# Tuning an antibody interface against ApaG

The target is the Co2+/Mg2+ efflux protein ApaG from Candidatus Paracaedibacter symbiosus.

Target sequence: MTLDPIYTQTTNFVKVTVFPIYLENQSSPEENHYLWAYHVHIENLGTETIQLRSRHWTITDAYGRRQEIRGGGVVGEHPTIKPGAAFEYTSGTPLSTPSGIMMGQYEMEKTH

Starting antibody Fv and first reference, numbered sequentially along each chain: VH: EVQLVESGGGLVKPGGSLRLSCAASGFTISDYDMHWVRQAPGKGLEWVSSINGDEPVPYYADSVKGRFTISRDNSGNSLFLQMNSLRVEDTAVYYCARLSQSYYIGENRDNFNNWGQGTLVTVSS VL: QSVLTQTPSASGTPGQRVTISCSGSRSIFRGKQLYWFQQFPGAAPQLLIYRVTERPSGVPARFSGSKSDTSASLAISGLRSEDEAHYYCAAFIISSMLYVFGGGTKVTVL

Structure prediction before any mutation:
Amino acid sequence: MTLDPIYTQTTNFVKVTVFPIYLENQSSPEENHYLWAYHVHIENLGTETIQLRSRHWTITDAYGRRQEIRGGGVVGEHPTIKPGAAFEYTSGTPLSTPSGIMMGQYEMEKTH
Amino acid sequence: EVQLVESGGGLVKPGGSLRLSCAASGFTISDYDMHWVRQAPGKGLEWVSSINGDEPVPYYADSVKGRFTISRDNSGNSLFLQMNSLRVEDTAVYYCARLSQSYYIGENRDNFNNWGQGTLVTVSS
Amino acid sequence: QSVLTQTPSASGTPGQRVTISCSGSRSIFRGKQLYWFQQFPGAAPQLLIYRVTERPSGVPARFSGSKSDTSASLAISGLRSEDEAHYYCAAFIISSMLYVFGGGTKVTVL
């Protein structure tokens, strides 16, 4: 198994960086259970406070099977991020194949 | 007020099973990363298992993988640890904890930290 | 043996500065997922420091954290009798989703 590269994108002065990590110690390949962590860093490069309202991830495995993750926050929070500040968290997702694609977006809202 | 109350500890023989419960109040348990941490009598802390908020993905220490299962019941607002194939070295006080894997950076904000009082598991013949 | 090594004890008199060290491999100290916990006798642990240097609300500024390539340190300035406790360093190892604790340091106030 190999690590995927770091993904970084800036949209409307919000920089999102995702670092995917294969968890060999938590995976069971003999049972088709491939656990991945993802570490996310969300930085506010703008001048107004923003709040994370929701997330939407689509995970596609090596056979093209899709699963979706939707939530009204991350780790039980709607983070508010002041100008020049950031929020980070780590979560995971299982795959039934050794590889896959994770794509998605966050919905952010300006406050004030 | 946030509270975590563990229960289900007791005396069990090697090879036996126990199920620990942690009742949460003052917050919704499925919104946060939750942990089991243990402490053998007179010894230090050892992390056992965690489960993510929202997506309930579980993680285990190598010493318990395959024997212990973390889970939660969202309707009952409770965390569980199913312990099978127990060994003498599993003897410890088991703590339920809310410990965040998320942080605000560049801001002076609280990081979540709540612990129960623990429940004793004794594995002895 | 613990992956994180702490000296087992430290002591000081009221008003002194006490420093506790926690050492391990470079891979553990590469990131900022480093913590300190305080545990009083008969009580559950409490978070004292996270992200190497950050204090939760309610933790006095006389507690401070730092790190190097292979170690982390907790300093207690202006030592008080209420600081007598066990102190544990901990790390979250993102590459394996494991938490590891040091063996703990008992701080005695003389």
């Amino acid at each position: 198994m190999t690590l995927d590269p770091i993904y970084t994108q800036t949209t409307n002065f919000v920089k999102v960086t995702v670092f995917p990590i294969y968890l060999e110690n938590q995976s069971s390949p003999e049972e088709n259970h491939y656990l991945w962590a993802y570490h996310v860093h969300i930085e506010n490069l703008g001048t107004e406070t923003i709040q994370l309202r929701s997330r939407h991830w689509t995970i596609t495995d090596a056979y093209g099977r899709r699963q979706e993750i939707r939530g009204g926050g991350v780790v039980g929070e709607h983070p508010t991020i002041k100008p020049g500040a950031a929020f980070e968290y780590t979560s995971g997702t299982p795959l039934s194949t050794p590889s896959g694609i994770m794509m998605g977006q966050y919905e952010m809202e300006k406050t004030h | 007020e946030v509270q975590l109350v563990e229960s289900g500890g007791g005396l069990v023989k090697p090879g036996g099973s126990l199920r620990l419960s942690c009742a949460a109040s003052g917050f919704t348990i499925s919104d946060y990363d939750m942990h089991w941490v243990r402490q053998a009598p007179g010894k230090g802390l050892e992390w056992v298992s965690s489960i993510n908020g929202d997506e309930p993905v579980p993680y285990y220490a190598d010493s318990v993988k395959g024997r212990f299962t973390i889970s939660r019941d969202n309707s009952g607002n409770s965390l569980f640890l199913q312990m099978n194939s127990l060994r003498v070295e599993d003897t410890a006080v088991y703590y339920c904890a809310r410990l965040s894997q998320s942080y605000y950076i560049g801001e002076n904000r609280d990081n979540f930290n709540n612990w129960g009082q623990g429940t004793l598991v004794t594995v002895s013949s | 043996q613990s992956v994180l090594t702490q000296t087992p004890s430290a002591s000081g008199t009221p008003g002194q500065r006490v420093t506790i060290s926690c050492s391990g491999s470079r891979s553990i100290f590469r990131g900022k997922q480093l913590y300190w916990f305080q545990q009083f006798p008969g009580a559950a642990p409490q978070l004292l420091i996270y992200r190497v240097t950050e204090r939760p609300s309610g933790v006095p500024a006389r507690f401070s954290g730092s790190k190097s390539d292979t170690s982390a340190s907790l300093a207690i300035s202006g030592l008080r009798s209420e600081d007598e406790a066990h102190y544990y360093c901990a790390a979250f190892i993102i590459s394996s989703m494991l938490y590891v604790f040091g063996g703990g340091t008992k701080v005695t106030v003389l």

All structures and binding effects described here are computed predictions, not measurements.

## CDR-H2 and its neighbouring loops

Problem: Is binding lost with heavy Asn52Gln and Glu55Gly?

Solution: Yes, predicted binding declines. Heavy Gln52 keeps the hydrogen bond to the backbone of target Gly92 and adds one to Ser91. Heavy Gly55, however, gives up a salt bridge with target Arg55 and packing against Ile69, and heavy Tyr59 leaves target Leu23. Either mutation could be responsible, and neither is kept.

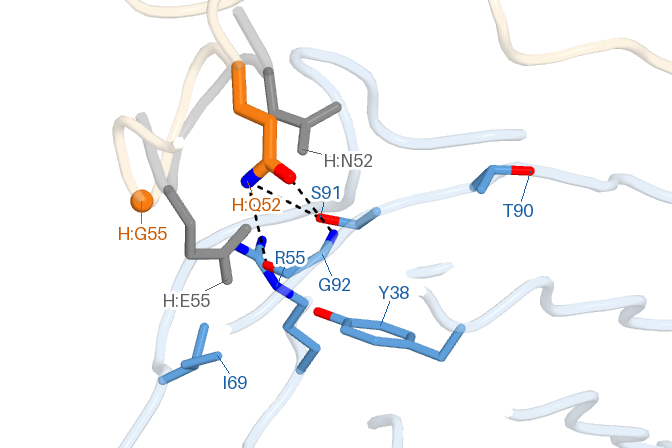
Heavy Asn52Gln and Glu55Gly near target Arg55, Ile69 and Ser91, with old side chains gray, new ones orange and target residues blue. Each close-up shows one of several predicted models, with close polar atoms joined by dashes; a bond that most other predictions lack is treated as absent in the text.

Problem: Imagine a variant differing from the reference only by light Thr53Ser and Met97Phe. How would its affinity compare?

Solution: Predicted affinity is comparable, so the reference stays. Light position 53 makes no lasting contact either way. Light Phe97 touches target Leu23 and Ala37 as methionine does, but trades Thr90 packing for a backbone hydrogen bond to Gln26, perhaps an even exchange.

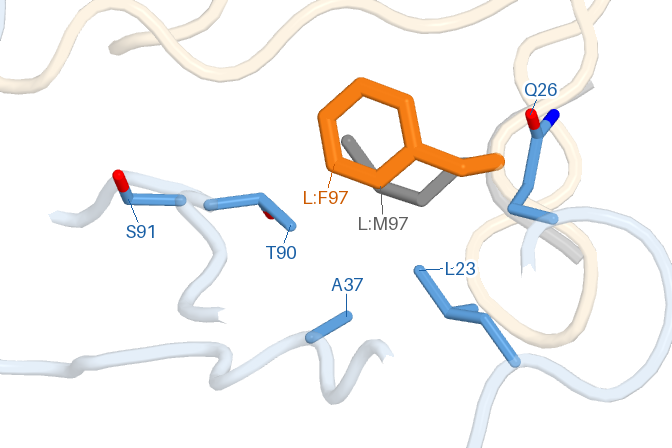
Light Met97Phe beside target Leu23, Gln26, Ala37 and Thr90.

Problem: Should heavy Val57Ile and Tyr104Phe go into affinity maturation?

Solution: No; they are predicted to undermine binding. Heavy Phe104 still rests against target Pro79 and Phe87 but lacks the hydroxyl that bonds to Glu77. The larger heavy Ile57 adds target Pro94 to its contacts, and heavy Asp54 gains interactions too, so the contacts do not clearly explain the decline.

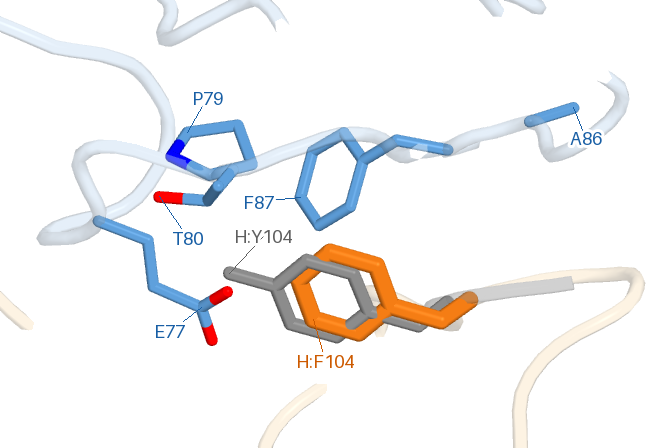
Heavy Tyr104Phe beside target Glu77, Pro79 and Phe87.

Problem: Do heavy Glu55Tyr and Gln101His strengthen the hold on the target?

Solution: No, modelled binding stays roughly where it was, and the reference stands. Heavy Tyr55 exchanges the salt bridge to target Arg55 for a Gln67 hydrogen bond and Pro94 packing, while heavy His101 engages target Thr90. These gains may be offset at target Glu88, which loses its packing with heavy Tyr103 and its salt bridge with light Arg51.

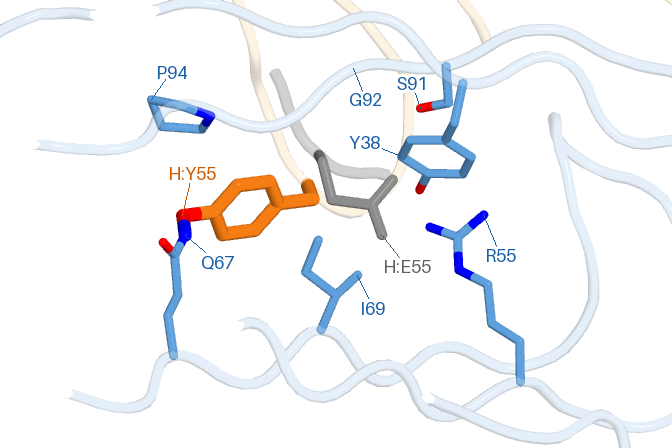
Heavy Glu55Tyr among target Arg55, Gln67, Ile69 and Pro94.

Problem: Could you say whether light Phe92Tyr and Leu98Ile are favourable changes?

Solution: They are predicted to be neutral and are set aside. Before and after, light position 92 only grazes target Thr90, and light position 98 only grazes target Asn25 and Gln26. The salt bridge from heavy Glu55 to target Arg55 disappears again, which suggests it is dispensable.

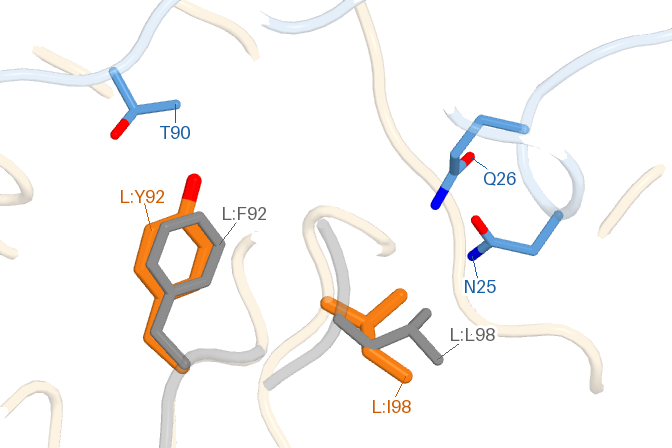
Light Phe92Tyr and Leu98Ile near target Asn25, Gln26 and Thr90.

## Around target Thr80 and Ser91

Problem: Is the variant with heavy Tyr59Leu and Tyr104Asn going to bind worse?

Solution: No, it is predicted to bind better and becomes the reference. Heavy Leu59 retains only the packing against target Gln26. Heavy Asn104 replaces tyrosine's contacts with a hydrogen bond to the backbone of target Thr80. Elsewhere, salt bridges to target Arg55 and Glu88 go, while heavy Tyr32 engages target Gly76 and heavy Asn52 bonds to target Ser91. Removing the bulky rings may let the antibody settle differently.

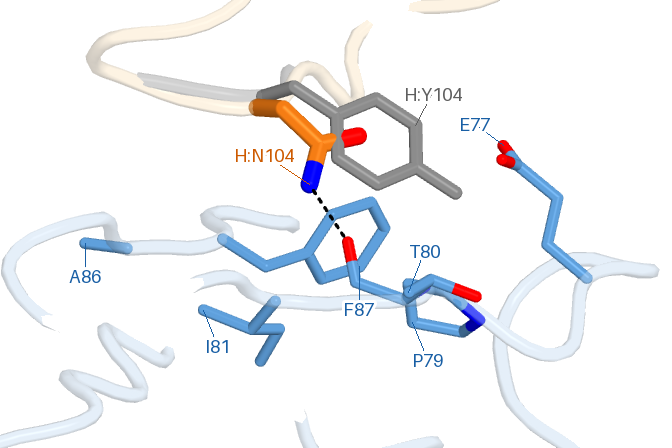
Heavy Tyr104Asn beside target Glu77, Pro79, Thr80 and Phe87.

Problem: Is binding lost with heavy Asn52Gln and light Met97Phe?

Solution: Yes, predicted binding falls sharply, and both are dropped. Heavy Gln52 shifts its hydrogen bond from target Ser91 to the Gly92 backbone, and light Phe97 adds target Leu23. Nearby, heavy Asp54 and Val57 lose contacts along target residues 91 to 93, possibly through crowding. Glutamine is the likelier culprit, since phenylalanine was tolerated earlier, though in a different reference.

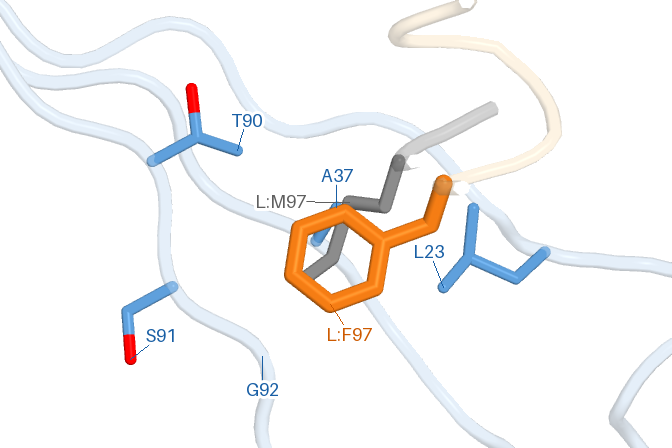
Light Met97Phe against target Leu23, Ala37, Thr90 and Ser91.

Problem: Imagine the reference with only heavy Asn104Phe and Glu107Gln added. How would its affinity compare?

Solution: Predicted affinity is higher, making this the new reference. Heavy Phe104 spreads across target Pro79, Thr80, Ile81 and Phe87, a largely nonpolar patch suited to a ring. It cannot keep asparagine's hydrogen bond to the target Thr80 backbone, but heavy Gln107 supplies one while still holding target Lys82 and Ala85. The mutations may therefore complement each other.

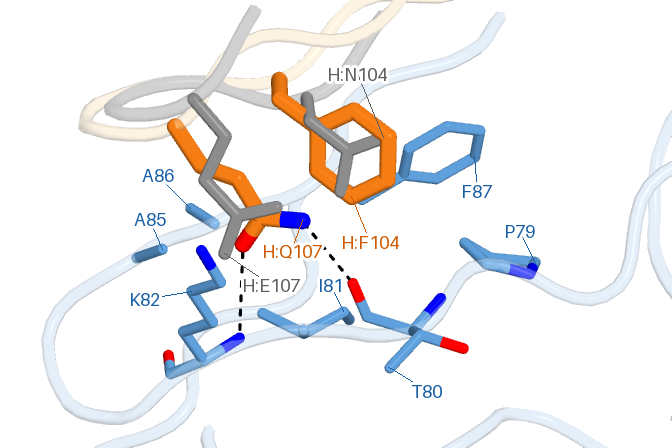
Heavy Asn104Phe and Glu107Gln along target Pro79 to Lys82, Ala85 and Phe87.

Problem: Should heavy Asn52Leu and Tyr103Gln go into affinity maturation?

Solution: Yes; they are expected to boost binding, and both join the reference. Heavy Leu52 packs against target Ser91 instead of hydrogen bonding to it. Heavy Gln103 loses tyrosine's side-chain contacts with target Glu88 but keeps the backbone pairing, which may be what matters there. Heavy Glu55 gains a hydrogen bond to target Thr93, while heavy Asp54 and Val57 shed contacts, leaving the source of the gain unclear.

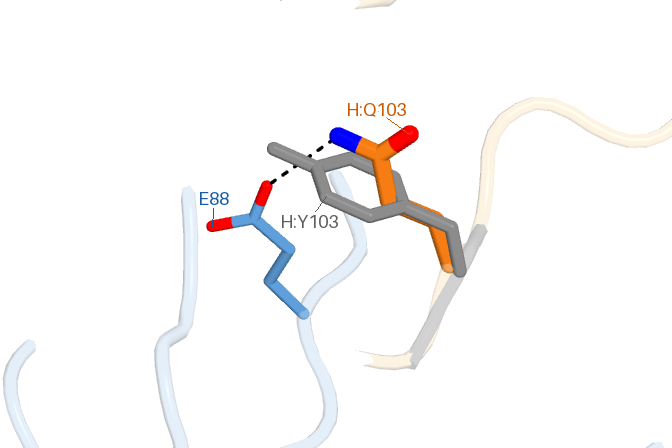
Heavy Tyr103Gln beside target Glu88.

## CDR-H3 and CDR-L3

Problem: Do heavy Phe104Ile and light Phe92Leu strengthen the hold on the target?

Solution: No, modelled binding gets much weaker, so the reference stays. Heavy Ile104 reaches only target Phe87, abandoning Pro79, Thr80 and Ile81, and the smaller light Leu92 loses target Thr90. Heavy Asp54 and Ser102 also lose packing, suggesting that one or both rings help seat the wider interface.

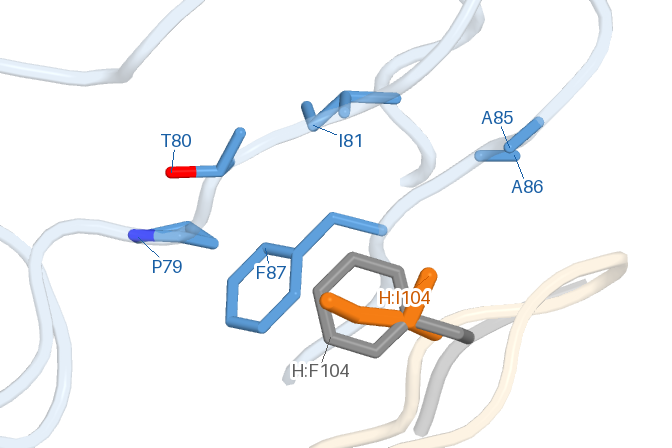
Heavy Phe104Ile near target Pro79, Thr80, Ile81 and Phe87.

Problem: Could you say whether heavy Ser100Tyr and Gly106Asn are favourable changes?

Solution: They are predicted to be strongly unfavourable and are discarded. Heavy Ser100 and Gly106 merely brush target Glu77 and Ala85 respectively, and their replacements find no stable partner. Heavy Ser102 loses its hydrogen bond to target Glu77, and the contacts of heavy Asp54 shift. The small residues may be needed to shape CDR-H3.

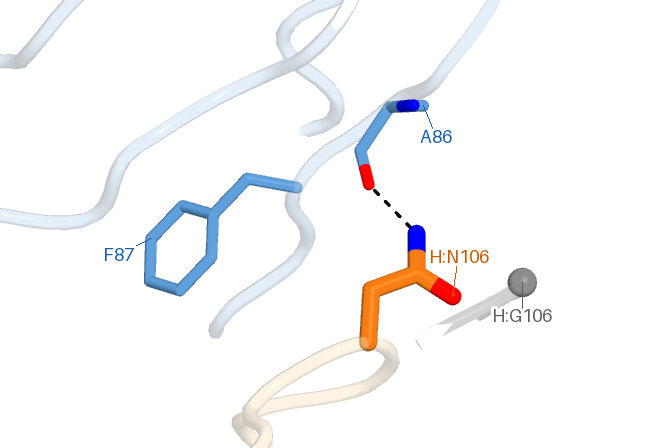
Heavy Gly106Asn near target Ala86 and Phe87, with the old binder laid onto the new pose.

Problem: Is the variant with heavy Arg109Asp and light Ile94Met going to bind worse?

Solution: Yes, it is predicted to bind worse and is not kept. Heavy Asp109 forfeits the salt bridge with target Glu77, replacing a complementary charge with a like one. Light Met94 keeps target His39 and adds Ile21, so the charge reversal is the more plausible cause, although heavy Glu55 also loses its bond to target Thr93.

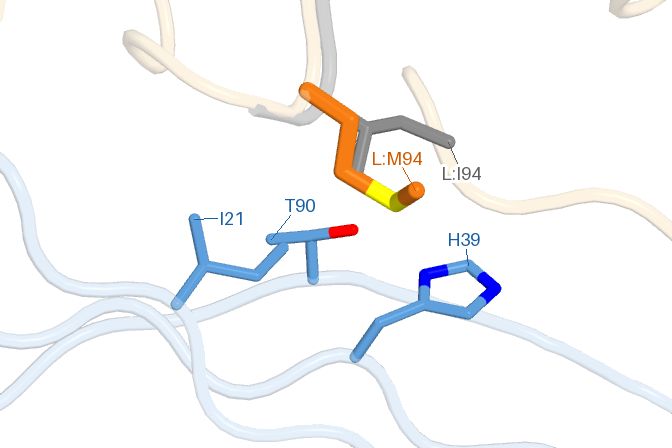
Light Ile94Met beside target Ile21, His39 and Thr90.

Problem: Is binding lost with heavy Phe104Thr and Ile105Leu?

Solution: No, predicted binding is preserved, and the reference is unchanged. Heavy Leu105 keeps the backbone pairing with target Ala86 but lets go of Glu88. Heavy Thr104 touches only target Phe87, as isoleucine did. The ring's wider packing thus looks optional, and the earlier steep decline may reflect light Phe92Leu or a poor fit specific to isoleucine.

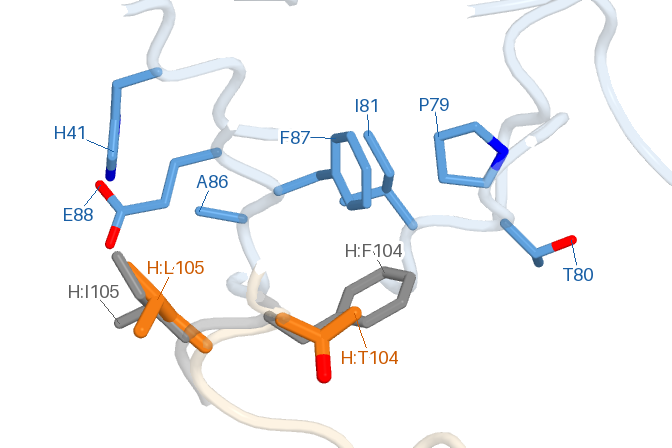
Heavy Phe104Thr and Ile105Leu near target Pro79, Ala86, Phe87 and Glu88.

## Across the target's strands

Problem: Imagine a variant differing only by heavy Glu55His and Ser102Leu. How would its affinity compare?

Solution: Predicted affinity is lower than that of the reference, which stays. Heavy His55 keeps target Ile69 and gains Pro94 but loses Thr93. Heavy Leu102 replaces a hydrogen bond to target Glu77 with broader packing, while heavy Phe104 leaves target Thr80 and Ile81. Covering a carboxylate with a nonpolar side chain may cost more than the packing returns.

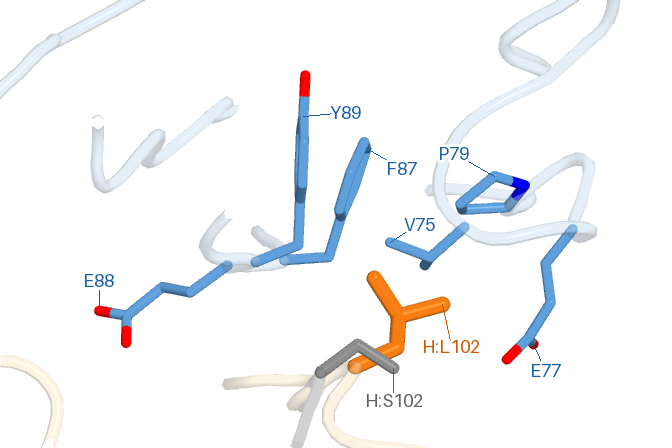
Heavy Ser102Leu among target Val75, Glu77, Pro79 and Phe87.

Problem: Should heavy Leu59Ile and light Met97Leu go into affinity maturation?

Solution: No; they are predicted to undermine binding severely. Heavy Ile59 still meets target Gln26, and light Leu97 loses only target Ser91. These local changes hardly explain so large a drop. Altered branching may shift the pose, since heavy Asp54 loses packing against target Val74 and Val75, and heavy Ser102 against target Tyr89.

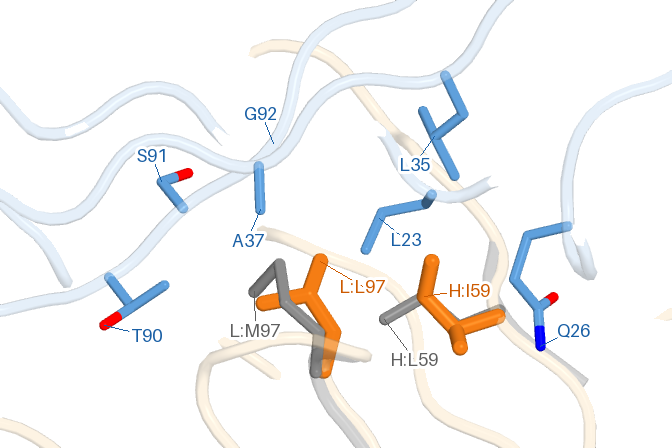
Heavy Leu59Ile and light Met97Leu near target Leu23, Gln26, Ala37 and Ser91.

## The whole interface

The best design carries heavy Asn52Leu, Tyr59Leu, Tyr103Gln, Tyr104Phe and Glu107Gln, with the light chain unchanged. It is predicted to bind far better than the start, through a confidently modelled interface.

Final sequence: VH: EVQLVESGGGLVKPGGSLRLSCAASGFTISDYDMHWVRQAPGKGLEWVSSILGDEPVPLYADSVKGRFTISRDNSGNSLFLQMNSLRVEDTAVYYCARLSQSQFIGQNRDNFNNWGQGTLVTVSS VL: QSVLTQTPSASGTPGQRVTISCSGSRSIFRGKQLYWFQQFPGAAPQLLIYRVTERPSGVPARFSGSKSDTSASLAISGLRSEDEAHYYCAAFIISSMLYVFGGGTKVTVL

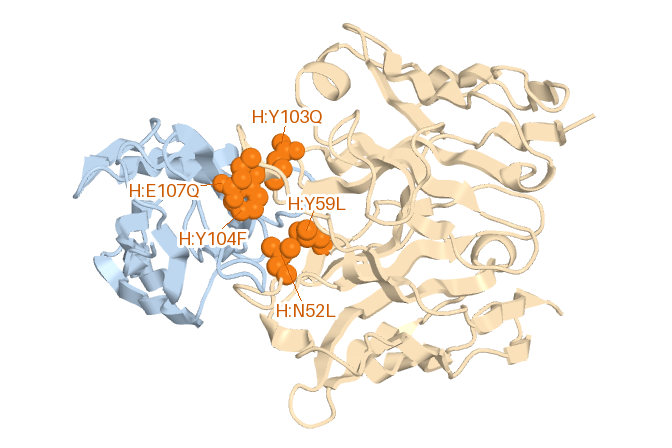
The final complex, with the target pale blue, the binder pale orange and side chains that differ from the start as orange spheres.

The predictions favour a CDR-H3 that pairs its backbone with target Glu88 and Ala86 through heavy positions 103 and 105. They also favour polar partners for target Glu77, namely heavy Ser102 and Arg109, and small residues at heavy 100 and 106. Heavy Phe104 with Gln107 suits the target loop around Thr80, though threonine appears tolerated in place of the ring.

Elsewhere, they favour leucines at heavy 52 and 59, with heavy Asp54 forming a salt bridge to target Arg55. Light Phe92 rests on target Thr90, and the flexible light Met97 spans target Leu23, Ala37, Thr90 and Ser91.

Because the mutations come in pairs, each individual preference is an inference. With that caution, the predictions argue against glutamine at heavy 52, bulk at heavy 100, 102 or 106, an acid at heavy 109, and even the mild-looking swaps to isoleucine at heavy 59 or leucine at light 92 or 97.